Target, a thermonuclease family protein from Campylobacter: MIDGDTLDILSVRGQERVRIYGIDAPELGQEFGLQSKTYLQQLVLNQKLTIFYKDKDRYDRIVARITRREEDVGKRLVSEGYAWAYWAKNYELEQMKAKEQKKGLWRAKNPKEPSKWRKANR

Starting nanobody (VHH): QVQLQESGGGLVQPGGSLRLSCAASGFTLSSLNVGWFRQAPGKEREFVAASLRSRGTTNYADSVKGRFTISTDNAKNTVYLQMNSLNSGDTAVYYCAAWEFRPLRGGPVVTSNYWGQGTQVTVSS

The predicted pose of the binder on its target:
Amino acid sequence: MIDGDTLDILSVRGQERVRIYGIDAPELGQEFGLQSKTYLQQLVLNQKLTIFYKDKDRYDRIVARITRREEDVGKRLVSEGYAWAYWAKNYELEQMKAKEQKKGLWRAKNPKEPSKWRKANR
Amino acid sequence: QVQLQESGGGLVQPGGSLRLSCAASGFTLSSLNVGWFRQAPGKEREFVAASLRSRGTTNYADSVKGRFTISTDNAKNTVYLQMNSLNSGDTAVYYCAAWEFRPLRGGPVVTSNYWGQGTQVTVSS
């Protein structure tokens, strides 16, 4: 199933999993994880999407930038506090503003990075 | 309003048959790829069968080949899954899907995916 930075699409080869480039959303078992998943679902379910391929990761997932109605979905998630900006400089400004405005996951006092949470909860 | 609605699920004995239906409203199925997927408890959703209009082909998962048949009735805007020789491994929620997958010049892909709500099929002795 989908979490807050990953969705499935249907292709001519069947179901393919797409990870949104440049972000890292809270895990489903992590604080705010369900909220991030729900927000992504509301943005993309039954919507026309444009998929810009970037890479494949070690789990054989497509890594891509995704737009809906020409709006960058990853940017929207970071700007509204539903995901962290992840190792690229793509969304650092959006994250800074979301933190300042205490949007979404930034309402928590000490939000834990999903990567650190994953290591602690193996 | 665009909607897919599955029906026809239920409880069946091993070796039995069921026919699932998926009716579309708000759009026409005859121009889209259509298919069936299923999800058993604790497992990821898996492919079952598809009628790929973009390629003119019909595909089945190996586990259901020869036992399941996908078909359509354009007059009723409905896709079907005839399931025969059912066994306990077929127990799952079955989902209908319809989709477009269109590459653009320059590499991006436009996609639209529509999913039904699912119908439970339970095979038990």
């Amino acid at each position: 199933m989908i979490d807050g930075d990953t969705l499935d699409i249907l292709s001519v080869r069947g179901q393919e999993r797409v990870r949104i480039y440049g972000i890292d959303a809270p895990e489903l078992g992590q604080e705010f994880g369900l909220q991030s998943k729900t927000y992504l679902q509301q943005l993309v379910l039954n919507q026309k999407l444009t998929i810009f391929y970037k890479d494949k990761d070690r789990y054989d997932r497509i890594v891509a930038r995704i737009t809906r109605r020409e709006e960058d979905v990853g940017k929207r998630l970071v700007s509204e506090g539903y995901a962290w900006a992840y190792w690229a400089k793509n969304y650092e400004l959006e994250q800074m503003k979301a933190k300042e405005q205490k949007k979404g996951l930034w309402r928590a006092k000490n939000p834990k990075e999903p990567s650190k949470w994953r290591k602690a909860n193996r | 309003q665009v909607q897919l609605q599955e029906s026809g699920g239920g409880l069946v004995q091993p070796g039995g048959s069921l026919r699932l239906s998926c009716a579309a409203s708000g759009f026409t199925l005859s121009s889209l790829n259509v298919g069936w997927f299923r999800q058993a408890p604790g497992k990821e959703r898996e492919f079952v069968a598809a009628s790929l209009r973009s390629r003119g082909t019909t595909n089945y998962a190996d586990s259901v080949k020869g036992r399941f048949t996908i078909s359509t009735d354009n007059a009723k805007n409905t896709v079907y899954l005839q399931m025969n020789s059912l066994n306990s491994g077929d127990t799952a929620v079955y989902y209908c899907a319809a989709w477009e997958f269109r590459p653009l010049r320059g590499g991006p892909v436009v996609t639209s995916n529509y999913w039904g709500q699912g119908t439970q099929v339970t095979v038990s002795s």

Residues are numbered sequentially along each chain, not by an antibody scheme. The site spans two stretches of the target's strands and loops, Asp8 to Arg13 and Leu45 to Tyr53. In the nanobody's CDR3 loop, Val109 and Thr111 form backbone hydrogen bonds with target Ile51 and Leu49. Binder Phe37, Trp99, Asn113 and Trp115 gather around target Leu10.

All structures and outcomes here are computational predictions, not measurements. Each variant edits the current lead, initially the starting nanobody, and is compared with it.

What happens with Phe101 to Ser and Val110 to Ala, both in CDR3?

Result: The variant underperforms badly in silico. Phe101 rested against target Ser11, and Val110 against target Lys48. Both replacements remove nonpolar surface, which may explain why no reliable binding arrangement emerges.

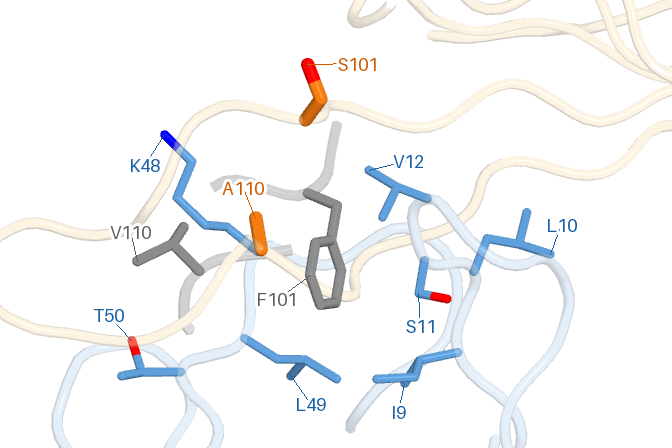
Phe101 to Ser and Val110 to Ala, overlaid on the earlier pose near target Ser11 and Lys48, with old side chains gray, new ones orange and target residues blue. In every panel, a dashed line is a polar contact in that particular model; the discussion ignores those that don't recur across predictions.

How about Arg55 to Trp in CDR2, with Asn113 to Thr in CDR3?

Result: The pair is predicted to be strongly deleterious. Arg55 lay against target Val12, and Asn113 hydrogen-bonded to the backbone of target Leu10. The variant's placement is uncertain, and either the bulky ring or the lost amide could be responsible.

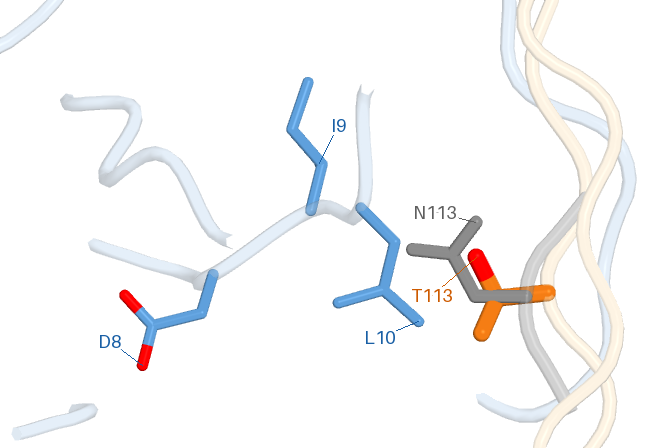
Asn113 to Thr, beside target Asp8, Ile9 and Leu10.

What do Pro108 to Ala and Thr111 to Val do in CDR3?

Result: They are predicted to be neutral and are not kept. Alanine meets target Phe52 as proline did. Valine, a nonpolar match for threonine's shape, keeps the backbone bond to target Leu49, while its packing shifts from target Leu49 and Ile51 to Ile9 and Ile51.

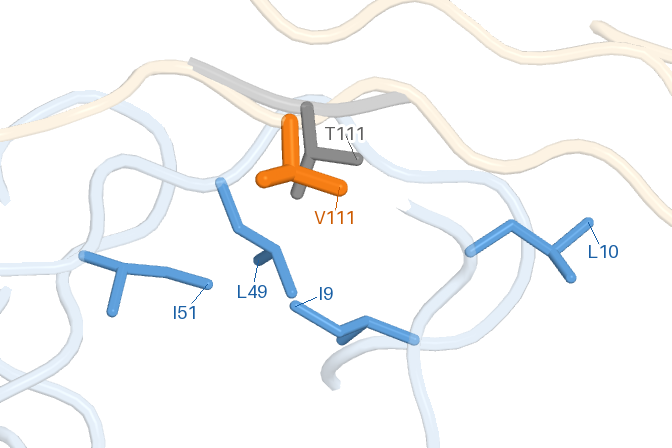
Thr111 to Val, among target Ile9, Leu49 and Ile51.

How does CDR3 respond to Phe101 to Pro, Val109 to Ile and Asn113 to Ser?

Result: In silico, the variant underperforms by a wide margin, with no dependable pose. Proline removes the ring beside target Ser11 and constrains the backbone, while serine may be too short to bond with target Leu10. Isoleucine's effect opposite target Ile51 cannot be separated from theirs.

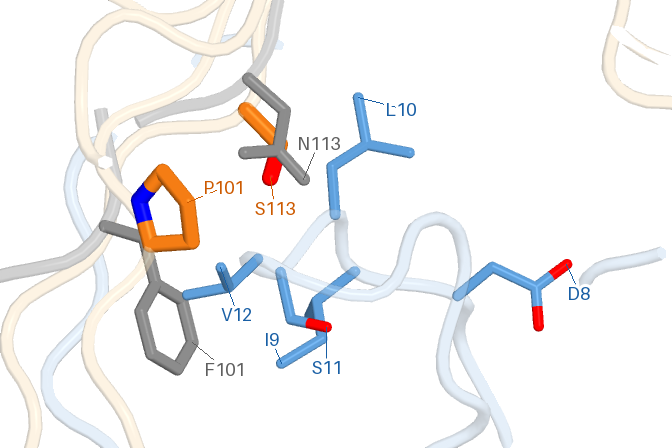
Asn113 to Ser and Phe101 to Pro, along target Asp8 to Val12.

What about Pro108 to Asp with its CDR3 neighbor Val109 to Ile?

Result: The variant outperforms the start in silico and becomes the current lead. Asp108 stays against target Phe52 and adds a hydrogen bond to the backbone of target Tyr53, which proline's side chain cannot make. Ile109 preserves the backbone pairing with target Ile51, and binder Thr111 now reaches target Ile9. The new bond plausibly helps, though neither edit is tested alone.

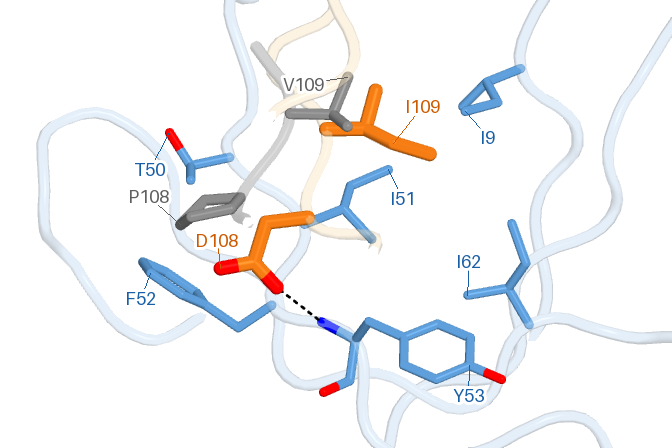
Val109 to Ile and Pro108 to Asp, beside target Ile51, Phe52 and Tyr53.

What follows from Arg55 to Glu in CDR2, plus Phe101 to Gln and Thr111 to Val in CDR3?

Result: The set is predicted to be neutral, so the lead stands. Glu55 meets target Val12 despite the reversed charge. Gln101 stays against target Ser11 but trades the ring's contact with target Ile9 for a hydrogen bond to Leu10's backbone, perhaps an even exchange. Val111 adds packing against target Leu49.

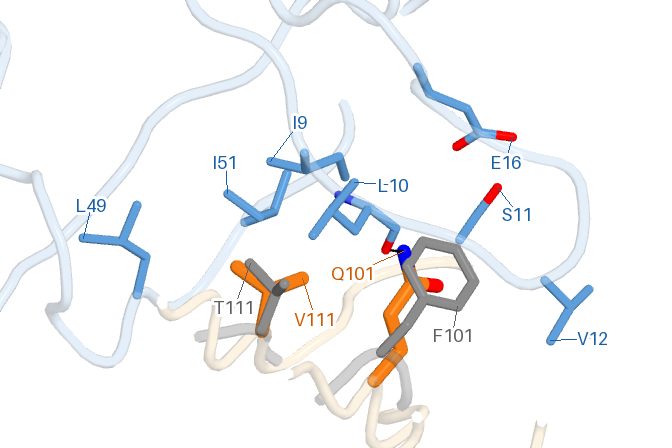
Thr111 to Val and Phe101 to Gln, with target Ile9 to Val12, Leu49 and Ile51.

What if CDR3 takes Ile109 to Ala, Thr111 to Leu and Tyr114 to Asn?

Result: The predicted effect is severely deleterious, and the complex cannot be modelled reliably. Tyr114 had leaned on target Asn46. Positions 109 and 111 both lose beta-branched side chains, which favor an extended backbone, so their pairing with target Ile51 and Leu49 may suffer.

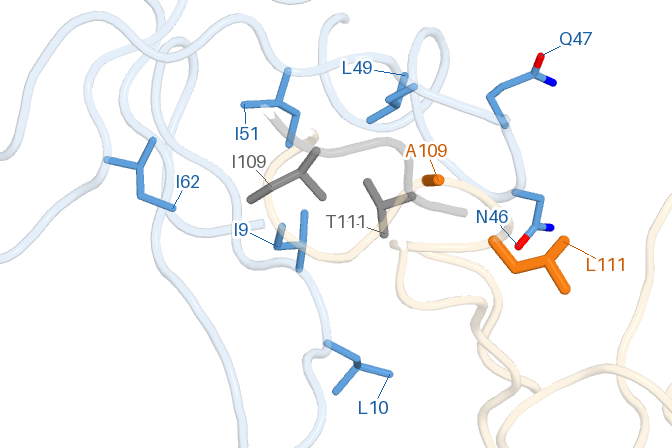
Thr111 to Leu and Ile109 to Ala, overlaid on the earlier pose near target Ile9, Leu49 and Ile51.

How does Arg55 to Tyr in CDR2 fare with Ala97 to Phe and Asp108 to Asn in CDR3?

Result: It greatly underperforms in silico, without a trustworthy pose. Rings at 55 and 97 might crowd the area around target Val12 and Leu10, which Ala97 only grazed. Asn108 also gives up the carboxylate that faced target Tyr53.

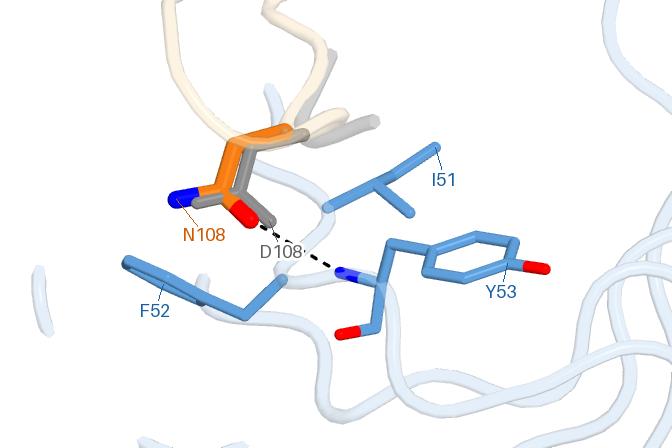
Asp108 to Asn, beside target Ile51, Phe52 and Tyr53.

And Ser54 to Tyr in CDR2, with Asp108 to Ala and Ser112 to Asp in CDR3?

Result: This combination is predicted to be highly deleterious. Ser54 brushed target Val12, whereas tyrosine finds no stable partner. Ala108 keeps target Phe52 but cannot bond to Tyr53, and Asp112 sits against target Lys48 as serine did. Elsewhere, binder Arg55 leaves target Val12, and Phe101 and Thr111 leave target Ile9. New contacts from those two, to target Val12 and Leu10, apparently do not compensate.

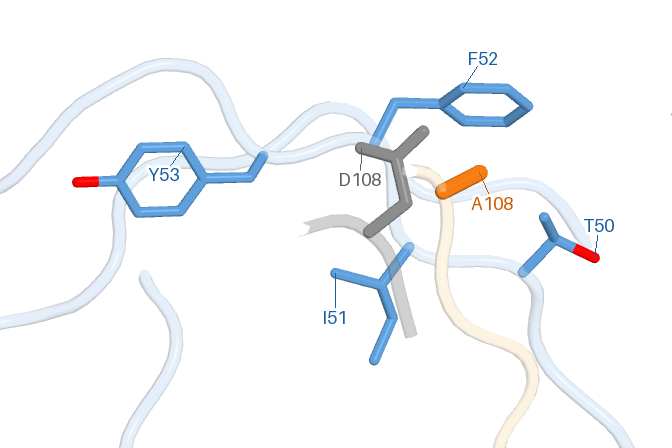
Asp108 to Ala, beside target Phe52 and Tyr53.

What comes of Arg55 to Val in CDR2, with Asp108 to Glu and Asn113 to Ser in CDR3?

Result: The variant underperforms in silico. Val55 only skims target Val12. Glu108 retains the charge but loses the bond to target Tyr53, suggesting that length matters. Ser113 loses asparagine's hydrogen bonds to target Leu10 and Asn46.

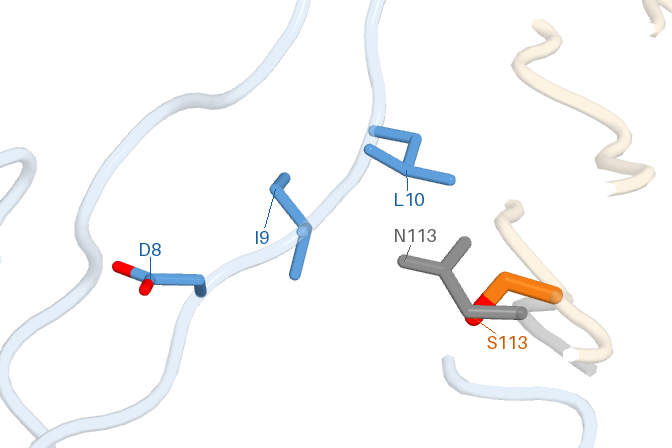
Asn113 to Ser, beside target Asp8, Ile9 and Leu10.

What do Phe101 to Gln and Thr111 to Val do by themselves?

Result: The pair is predicted to be neutral and is set aside. Gln101 again bonds to target Leu10, and Val111 nestles among target Ile9, Leu49 and Ile51. Binder Ser112 loses touch with target Lys48, but binder Arg102 also escapes that lysine's like charge. The similar outcome with Glu55 implies that Arg55 to Glu matters little.

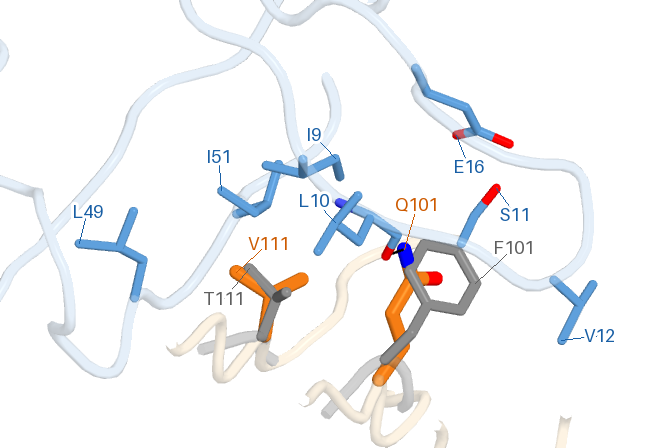
Thr111 to Val and Phe101 to Gln, near target Leu10, Ser11, Leu49 and Ile51.

How about Ser54 to Ala in CDR2, with Ala97 to Ser and Val110 to Arg in CDR3?

Result: A strongly deleterious effect is predicted. Ala54 loses a faint contact with target Val12, and Ser97 still just grazes target Leu10. Arg110 swaps valine's packing on target Lys48 for a hydrogen bond to target Thr50. A positive side chain may sit poorly near that lysine, though this edit is not isolated.

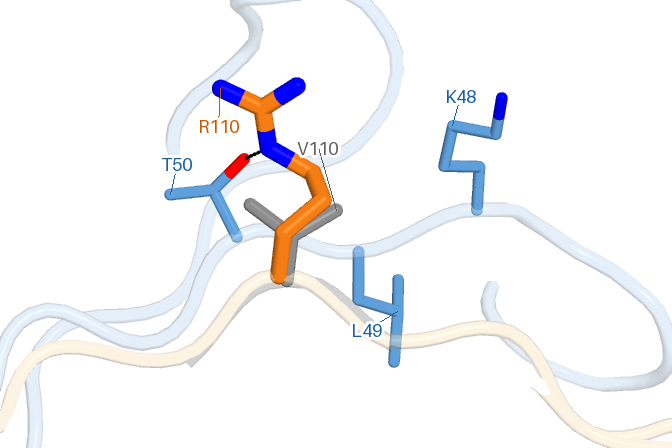
Val110 to Arg, beside target Lys48, Leu49 and Thr50.

What happens with Arg55 to Val in CDR2, plus Asp108 to Gly and Asn113 to Asp in CDR3?

Result: The variant underperforms heavily in silico, and the nanobody moves to another surface. Val55 now meets target Lys89 and Asn90, Gly108 bonds to target Ser115, and Asp113 lies on target Met96, near the like charge of target Glu100. Losing the hydrogen bonds to target Tyr53 and Leu10 may have loosened the original arrangement.

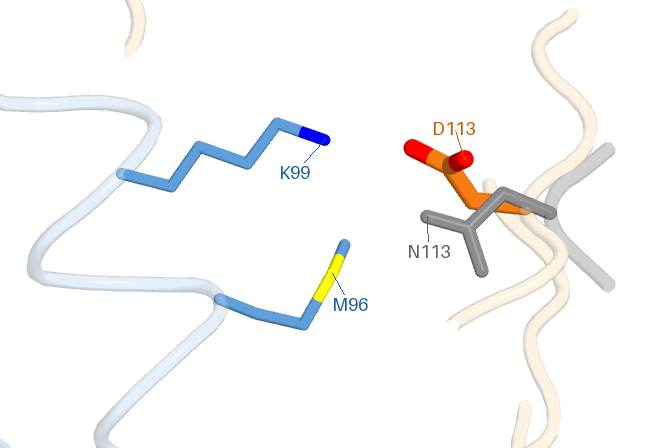
Asn113 to Asp near target Met96 and Lys99, with the old binder overlaid on the new pose.

What do Ile109 to Asn and Thr111 to Val do in CDR3?

Result: They are predicted to be severely deleterious, leaving no credible pose. Val111 was tolerated earlier, so suspicion falls on Asn109, which is polar and less suited to strand pairing with target Ile51.

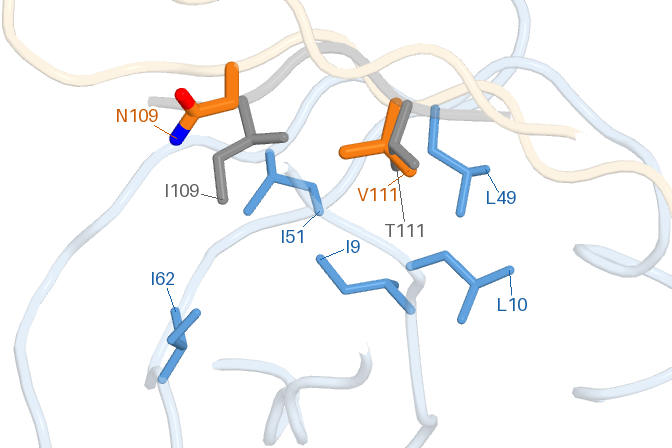
Thr111 to Val and Ile109 to Asn, near target Leu49, Ile51 and Ile62.

How does Leu52 to Ile in CDR2 combine with Thr111 to Val?

Result: In silico, it underperforms the current lead. Ile52 meets target Val12 as leucine did, and Val111 again sits among target Ile9, Leu49 and Ile51. The contacts do not explain the decline.

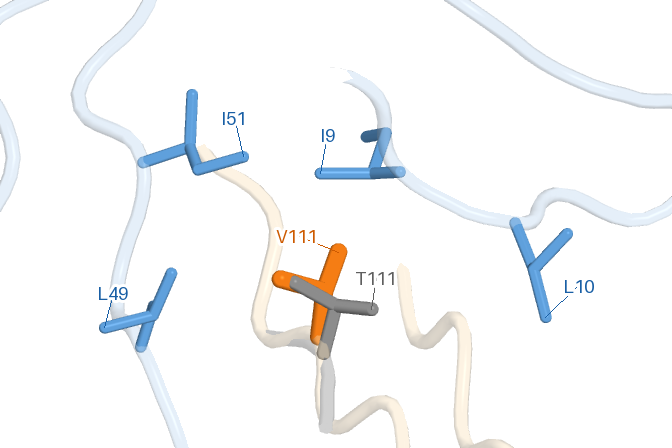
Thr111 to Val, among target Ile9, Leu49 and Ile51.

What about Ile109 to Ser and Tyr114 to Asn in CDR3?

Result: The variant substantially underperforms in silico and has no well-defined placement. Small polar residues replace both the branched side chain opposite target Ile51 and the ring against target Asn46. Either loss could matter.

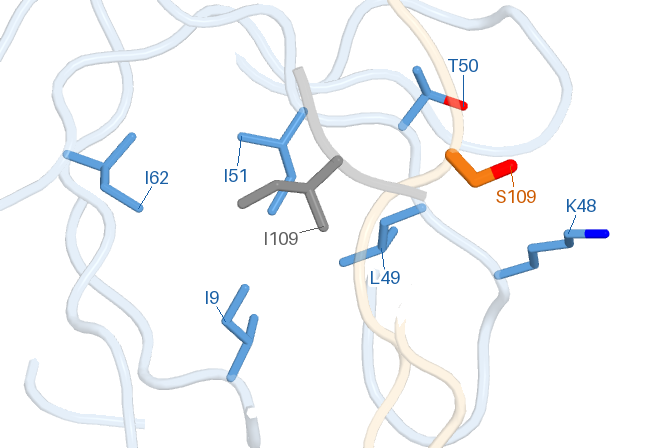
Ile109 to Ser, overlaid on the earlier pose near target Ile9, Ile51 and Ile62.

What does Leu32 to Tyr in CDR1 do alongside Phe101 to Gln and Thr111 to Val?

Result: The trio is predicted to be beneficial and becomes the current lead. Gln101 bonds to target Leu10, and Val111 packs against target Ile9 and Ile51. Binder Trp99 gains packing on target Ser11, while binder Leu52 leaves target Val12. The two CDR3 edits were neutral by themselves, so Tyr32 appears to make the difference. Neither leucine nor tyrosine there touches the target consistently, so any effect is presumably indirect.

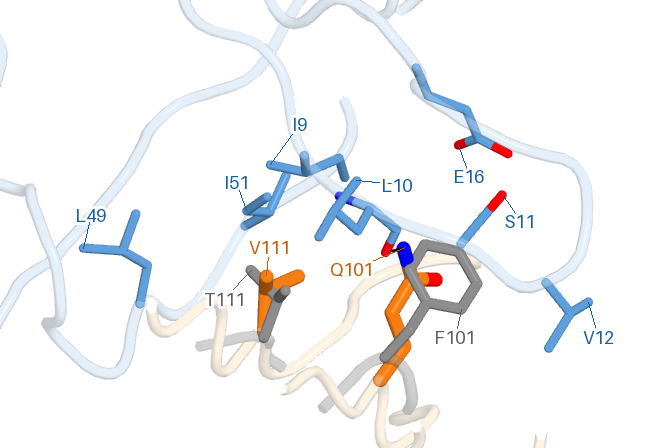
Thr111 to Val and Phe101 to Gln, with target Ile9, Leu10, Ser11 and Ile51.

This variant is the best overall, carrying Leu32 to Tyr, Phe101 to Gln, Pro108 to Asp, Val109 to Ile and Thr111 to Val. It far outperforms the start in silico, with moderate confidence in its predicted interface.

Final nanobody: QVQLQESGGGLVQPGGSLRLSCAASGFTLSSYNVGWFRQAPGKEREFVAASLRSRGTTNYADSVKGRFTISTDNAKNTVYLQMNSLNSGDTAVYYCAAWEQRPLRGGDIVVSNYWGQGTQVTVSS

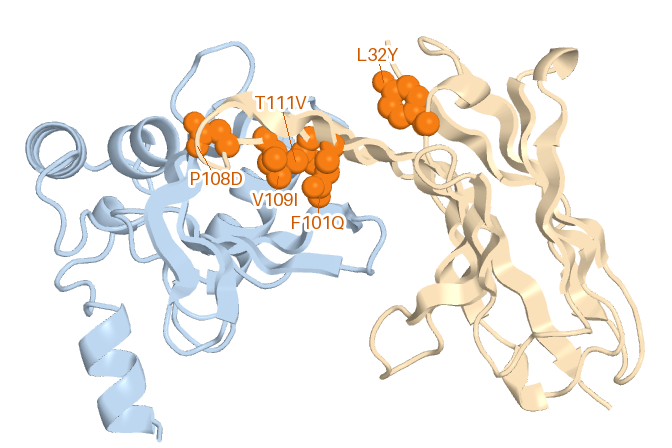
The whole final complex, with the target pale blue, the binder pale orange and side chains that differ from the start as orange spheres.

For this target, the predictions favor a CDR3 that pairs with the backbone of target Leu49 and Ile51, using beta-branched residues: Ile or Val at binder position 109, and Val or Thr at 111. On either side, they favor Asp108 bonding to target Tyr53 and Asn113 bonding to target Leu10. Binder Phe37, Trp99 and Trp115, never varied, supply aromatic cover for that leucine, while Val110 and Tyr114 rest on target Lys48 and Asn46. Position 101 accepts Phe or Gln, and 55 accepts Arg or Glu. Tyr32 is favored alongside Gln101 and Val111.

The predictions disfavor variants with Ala, Ser or Asn at 109, Ser or Pro at 101, aromatic rings at 55, or replacements for Val110, Asn113, Tyr114 or the acquired Asp108. Those edits all came in combinations, so the case against any single one is an inference.